The target is Mini-ribonuclease 3 from Peptoniphilus.

Target sequence: MDENLNIFLSKGKILTKDQARQYSPLALAFIGDGVYELFIRTKVLNKNKKASTLHRESAREVKASAQARKILEIMDLLEEDEIYIFKRGRNAKPHTMAKNASVIDYKNATGLEALFGYLYLTGQDLRMSQLIDLMEEK

Starting nanobody, numbered sequentially along the chain: QVQLVESGGGLVQAGGSLRLSCAASGFTSRIKFIAWFRRAPGKEREFVAAIKWSSGSAFYTDSVKGRFTISRDHAKNTVSLQMNSLRPEDTAVYYCATLLIGRSSYYWGQGTRVTVSA

The predicted pose of the binder on its target:
């Protein structure tokens, strides 16, 4: 049986796309924030770098302005369902705002996080890796 | 600045094959990825396939998976789209586009027409 980390983290259950769509966009963004950060931290991890460098590099990649730029760069490469989830997250009304992020950046970052929450809950690990690869600068 | 020129379009019967080419010139060392999009008559432009320039990782929209193959040639600064098992619904103007490292806007080619007859 082919097992993956999502089964463990999702209590051993992978949702259908319809089931995942039933979550609120802010709930998807909640879990997606952690998932996206895990992918970024894994990407920057290097045994030859100091922990302070790893923190600085990952923080640069996960801040709202960086997330917003990256998702907008690849928007046209997304599938219809992915675009739908992104827009739901972007259009969700936040209760608080980061002090140094524009409203537009914050909304787009929330859309990206909702997308990653959706992909995670539906077990689309390869797709998450592909999107990270497409968003990578180098 | 980068310029993209598509070629290889034409008329082909359903079930046939066609190979499109996209030649890049200019600041090609900064290419992040090259993608193919298409626009059918009366439709919005849609994504077809992309290739990450550095890694060669390929990505496809669902409707073309298994039929289309994207590939790159670093030495010639070209990207090819091999289109097999063509269907009339593949009829469109095909565009290549690229995003450069550090830019937020795509550079677009002029397009090449593909017509698939029944």

All structures and binding effects here are computed predictions, not measurements.

## Mutant 1: two CDR2 serines

The binder with S55->G + S57->D is predicted to be a far weaker hit than the starting design, which remains the running best. Binder S57 originally hydrogen-bonds to target D133, which S55 only grazes. The mutant has no reliable pose. An aspartate facing D133 plausibly repels it, though the glycine may share the blame.

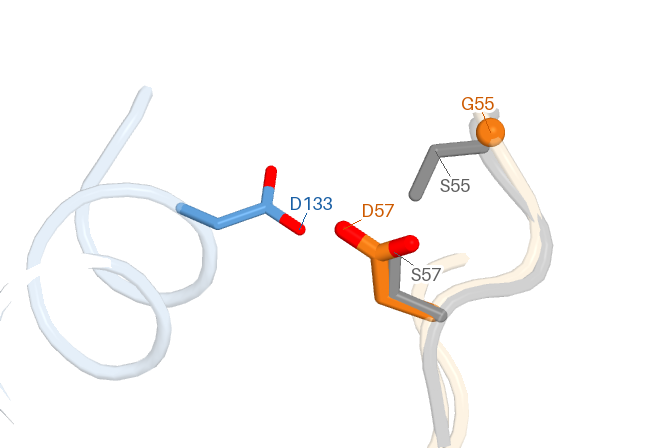
S55->G + S57->D overlaid on the earlier pose near target D133, with old side chains gray, new ones orange and target residues blue. Throughout, dashed lines are the polar contacts of just the one model drawn; the discussion ignores those that don't recur across predictions.

## Mutant 2: position 50

Predicted affinity following A50->F turns out much lower. Binder A50 lightly touches target L77, and with phenylalanine there the binder cannot be placed confidently. The ring suits leucine chemically, so lack of room is the likelier problem.

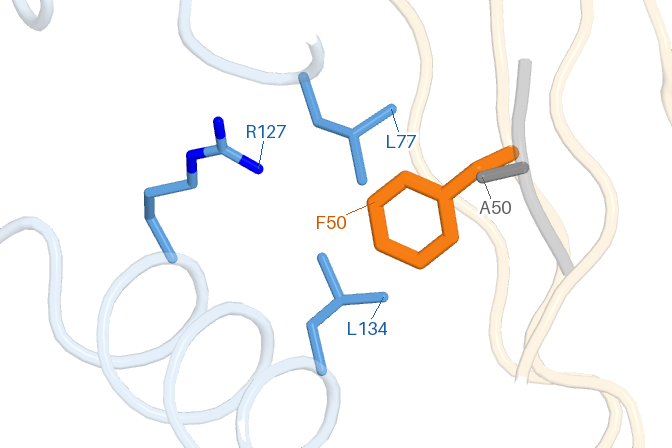
A50->F with target L77, R127 and L134.

## Mutant 3: leucine at 106

The computed outcome of Y106->L for target engagement is a large loss. In CDR3, Y106 hydrogen-bonds to the backbone of target E73 and rests against E73 and L77. Leucine's side chain cannot make that bond, which may be why no dependable pose emerges.

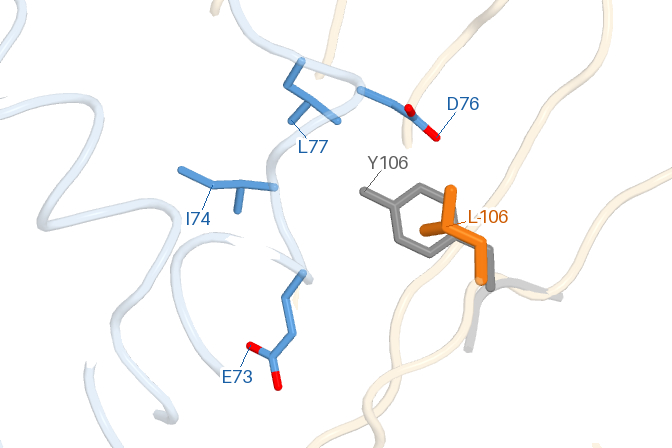
Y106->L overlaid on the earlier pose, with target E73, I74, D76 and L77.

## Mutant 4: lysine at 106

Modeling suggests that, upon Y106->K, the binder gains affinity. Lysine keeps the hydrogen bond to the target's E73 backbone and trades the ring's packing for contact and a salt bridge with target D76. Set beside leucine, this suggests the site rewards a hydrogen-bond donor, especially a positively charged one. The mutant becomes the running best.

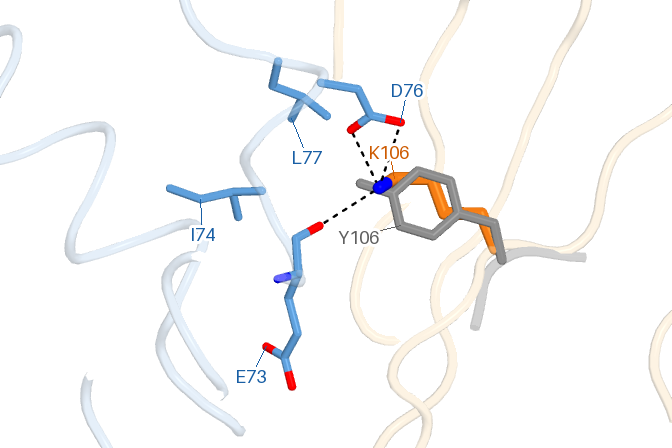
Y106->K with target E73, I74, D76 and L77.

## Mutant 5: positions 103 and 104

With R103->Y + S104->T, the binder is a stronger predicted hit than the running best, and both swaps carry forward. Binder residue 103 only brushes target E73 before and after, while T104 packs against target R69 where serine had no stable contact. Threonine's extra methyl group may help, but neither swap is tested alone.

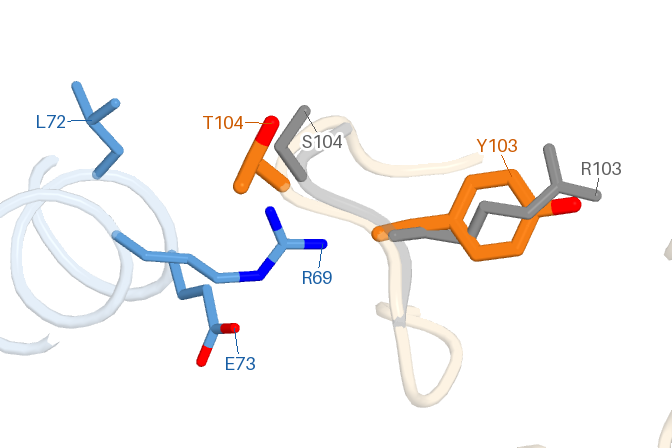
R103->Y + S104->T with target R69, L72 and E73.

## Mutant 6: positions 102 and 104

Modeled affinity after G102->E + T104->F is far lower. In the running best, G102 skims target E137 and T104 lies against target R69; the mutant's pose is uncertain. Glutamate could repel E137 or strain a loop that needs glycine, and phenylalanine could be too bulky.

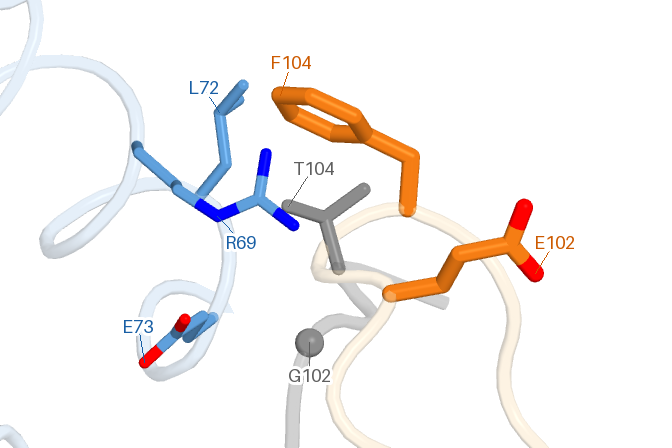
G102->E + T104->F overlaid on the earlier pose, with target R69, L72 and E73.

## Mutant 7: position 101

The predicted result of I101->R is essentially no change in engagement, so the swap is not kept. Binder I101 grazes target E137. Arginine grazes both E137 and K138 without forming a salt bridge, and binder T104 picks up packing against target L72. Position 101 seems too peripheral for the charge to pay off.

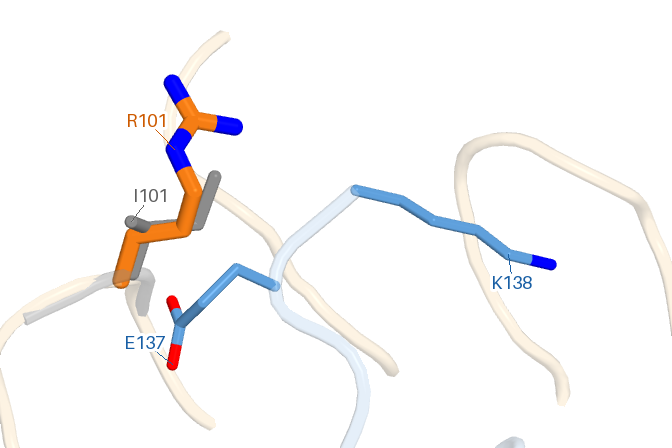
I101->R with target E137 and K138.

## Mutant 8: positions 52 and 104

Upon K52->R + T104->A, the modeled binder loses much of its affinity. Binder K52 hydrogen-bonds to the target backbone at D133, E136 and K138. Arginine gains a salt bridge with D133 but drops the E136 bond, and alanine gives up the packing on target R69. Elsewhere, binder F33 loses its hold on target L134, while binder K32 no longer sits near the like charge of target K70. The lost contacts apparently outweigh the gains, and either swap could be responsible.

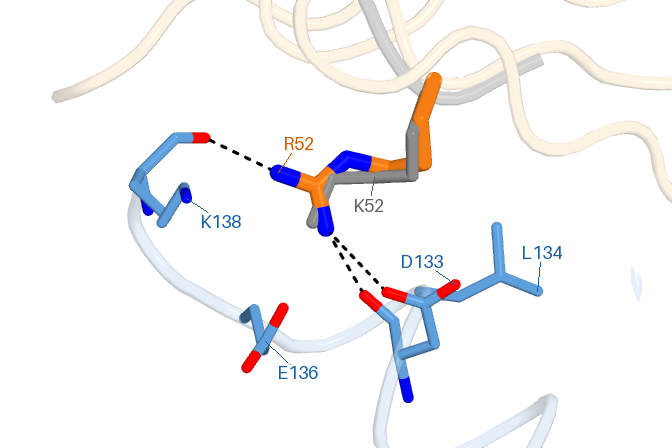
K52->R with target D133, L134, E136 and K138.

## Mutant 9: positions 33 and 106

The binder carrying F33->Y + K106->W is expected to be a much weaker hit than the running best. Binder F33 sits against target L77 and L134, and binder K106 pairs with target D76. No convincing pose survives the swaps. A hydroxyl may be unwelcome between the leucines, and tryptophan cannot supply the salt bridge.

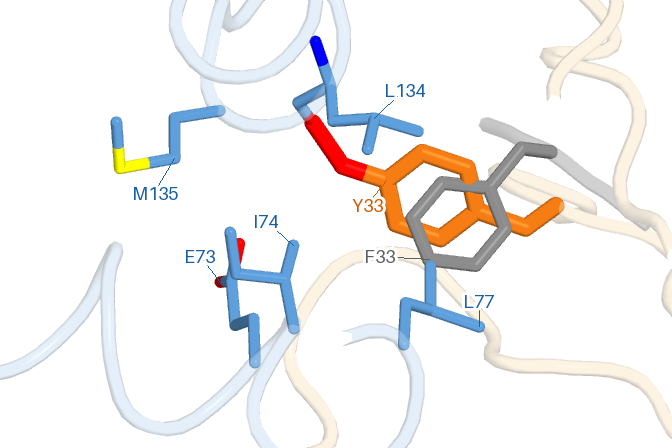
F33->Y with target E73, I74, L77, L134 and M135.

## Mutant 10: positions 58 and 103

Computed affinity following A58->T + Y103->S is about unchanged, and neither swap is kept. Binder position 58 has no lasting target contact with either side chain, and position 103 still just brushes target E73. The tyrosine ring therefore looks dispensable.

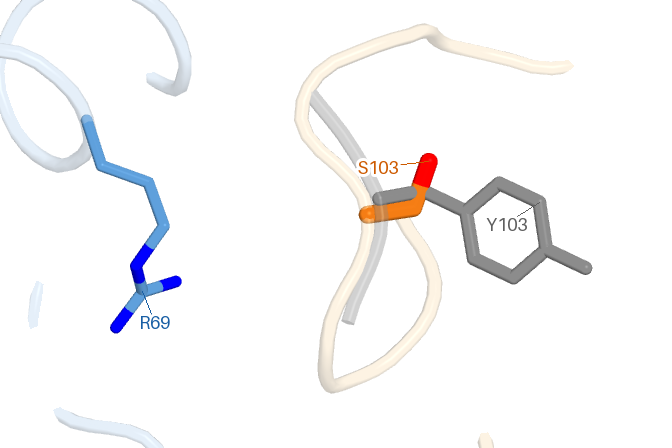
Y103->S with target R69.

## Mutant 11: asparagine at 52

The outcome of K52->N is a large predicted loss of engagement. Lysine reaches the target backbone at D133, E136 and K138, whereas asparagine bonds only to that of D133. This lone swap suggests that lysine's length and charged tip matter for holding the target's C-terminal tail.

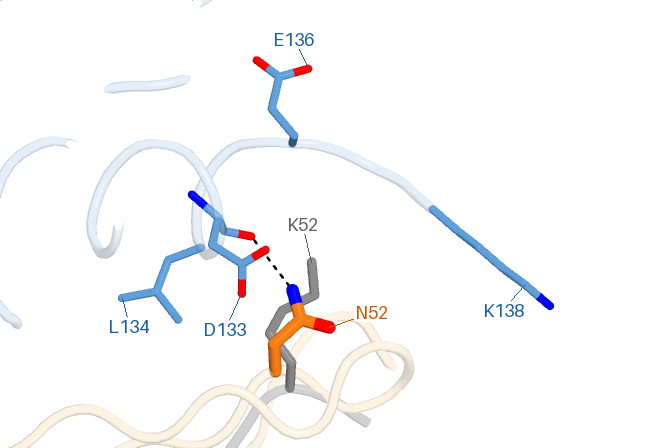
K52->N with target D133, L134, E136 and K138.

## Mutant 12: position 59

Modeling indicates that F59->I raises affinity, making this mutant the running best. Binder F59 lies against target Q130, D133 and L134. Isoleucine keeps Q130 and L134 and exchanges D133 for L77, while binder K52 gains packing on L134. The branched aliphatic side chain probably fits the target's leucine patch better than a flat ring.

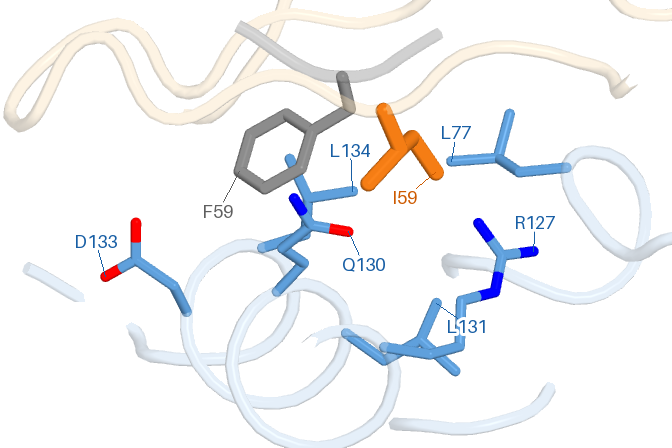
F59->I with target L77, R127, Q130, L131, D133 and L134.

## Mutant 13: positions 32 and 52

With K32->F + K52->H, the binder is a far weaker predicted hit than the running best. Despite lying near target K70, binder K32 forms salt bridges with target E73 and E137, packs against M135 and bonds to its backbone. Binder K52 holds the neighboring target backbone. The mutant finds no trustworthy pose, probably because neither ring reproduces lysine's reach and charge, though their effects cannot be separated.

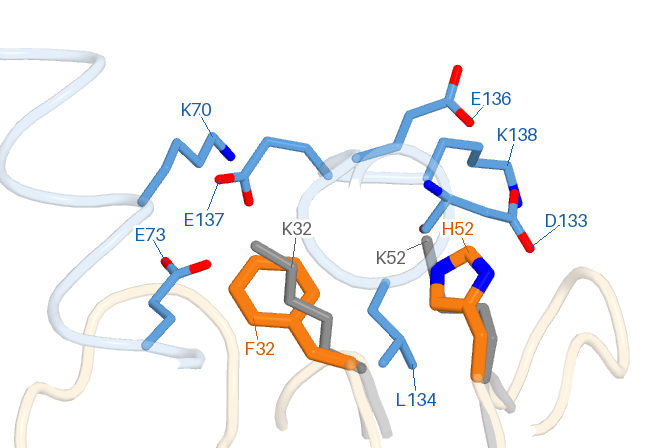
K32->F + K52->H overlaid on the earlier pose, with target K70, E73, D133, L134 and E136 to K138.

## Mutant 14: position 101 revisited

Predicted affinity following I101->R, now alongside I59, turns out about the same, and the swap is dropped. Arginine packs against target E137, which isoleucine hardly reaches. Meanwhile, binder K32 loses its packing on target M135, and binder S57 its hydrogen bond to target D133. The gain and losses may cancel.

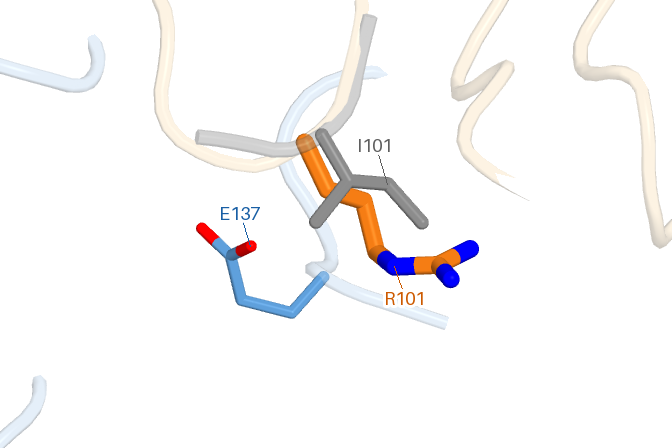
I101->R with target E137.

## Mutant 15: positions 50 and 57

The computed effect of A50->R + S57->R on engagement is a heavy loss. Binder A50 sits at the edge of target L77, and binder S57 both bonds to and packs against target D133. The mutant cannot be positioned reliably. Arginine might seem to suit D133, but crowding is plausible at either site, and at 50 it would agree with the phenylalanine result.

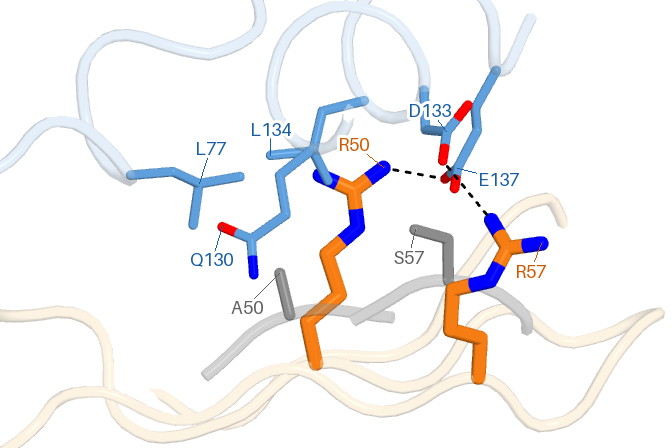
A50->R + S57->R with target L77, Q130, D133, L134 and E137.

## Mutant 16: positions 32 and 106

Upon K32->Y + K106->H, the binder's modeled affinity falls sharply. The replaced lysines form salt bridges to the target, K32 with E73 and E137 and K106 with D76. Tyrosine and a mostly neutral histidine are poor substitutes for those charges, which may explain the absence of a well-defined pose.

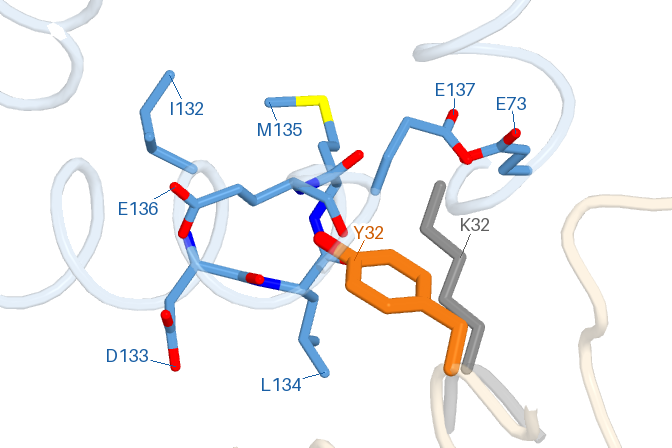
K32->Y overlaid on the earlier pose, with target E73 and I132 to E137.

## What the predictions favor

The best design carries F59->I + R103->Y + S104->T + Y106->K. It has a confidently modeled interface and is predicted to bind far better than the start.

Final sequence: QVQLVESGGGLVQAGGSLRLSCAASGFTSRIKFIAWFRRAPGKEREFVAAIKWSSGSAIYTDSVKGRFTISRDHAKNTVSLQMNSLRPEDTAVYYCATLLIGYTSKYWGQGTRVTVSA

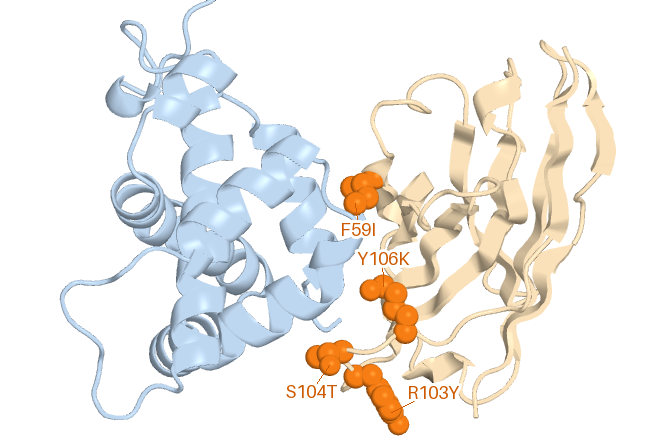
The whole final complex, with the target pale blue, the binder pale orange and side chains that differ from the start as orange spheres.

The predictions favor a hydrophobic center bordered by lysines. Binder F33, F37, F47 and I59 cover target L77, with F33 and I59 also reaching L134; isoleucine is preferred to phenylalanine at 59. Around them, binder K106 pairs with target D76, binder K52 bonds to the backbone of the target's tail, and binder K32 bridges target E73 and E137. Single swaps support the lysines at 52 and 106, while the case for K32 and F33 rests on contacts and paired swaps.

Modest side chains appear best nearby: alanine at binder 50 and, less certainly, serine at 57 facing target D133, glycine at 102, and threonine at 104 against target R69. Binder positions 58, 101 and 103 tolerate the swaps tried. The predictions argue against bulk at 50, acidic side chains facing target D133 or E137, and replacing the interface lysines, even with another polar or basic residue.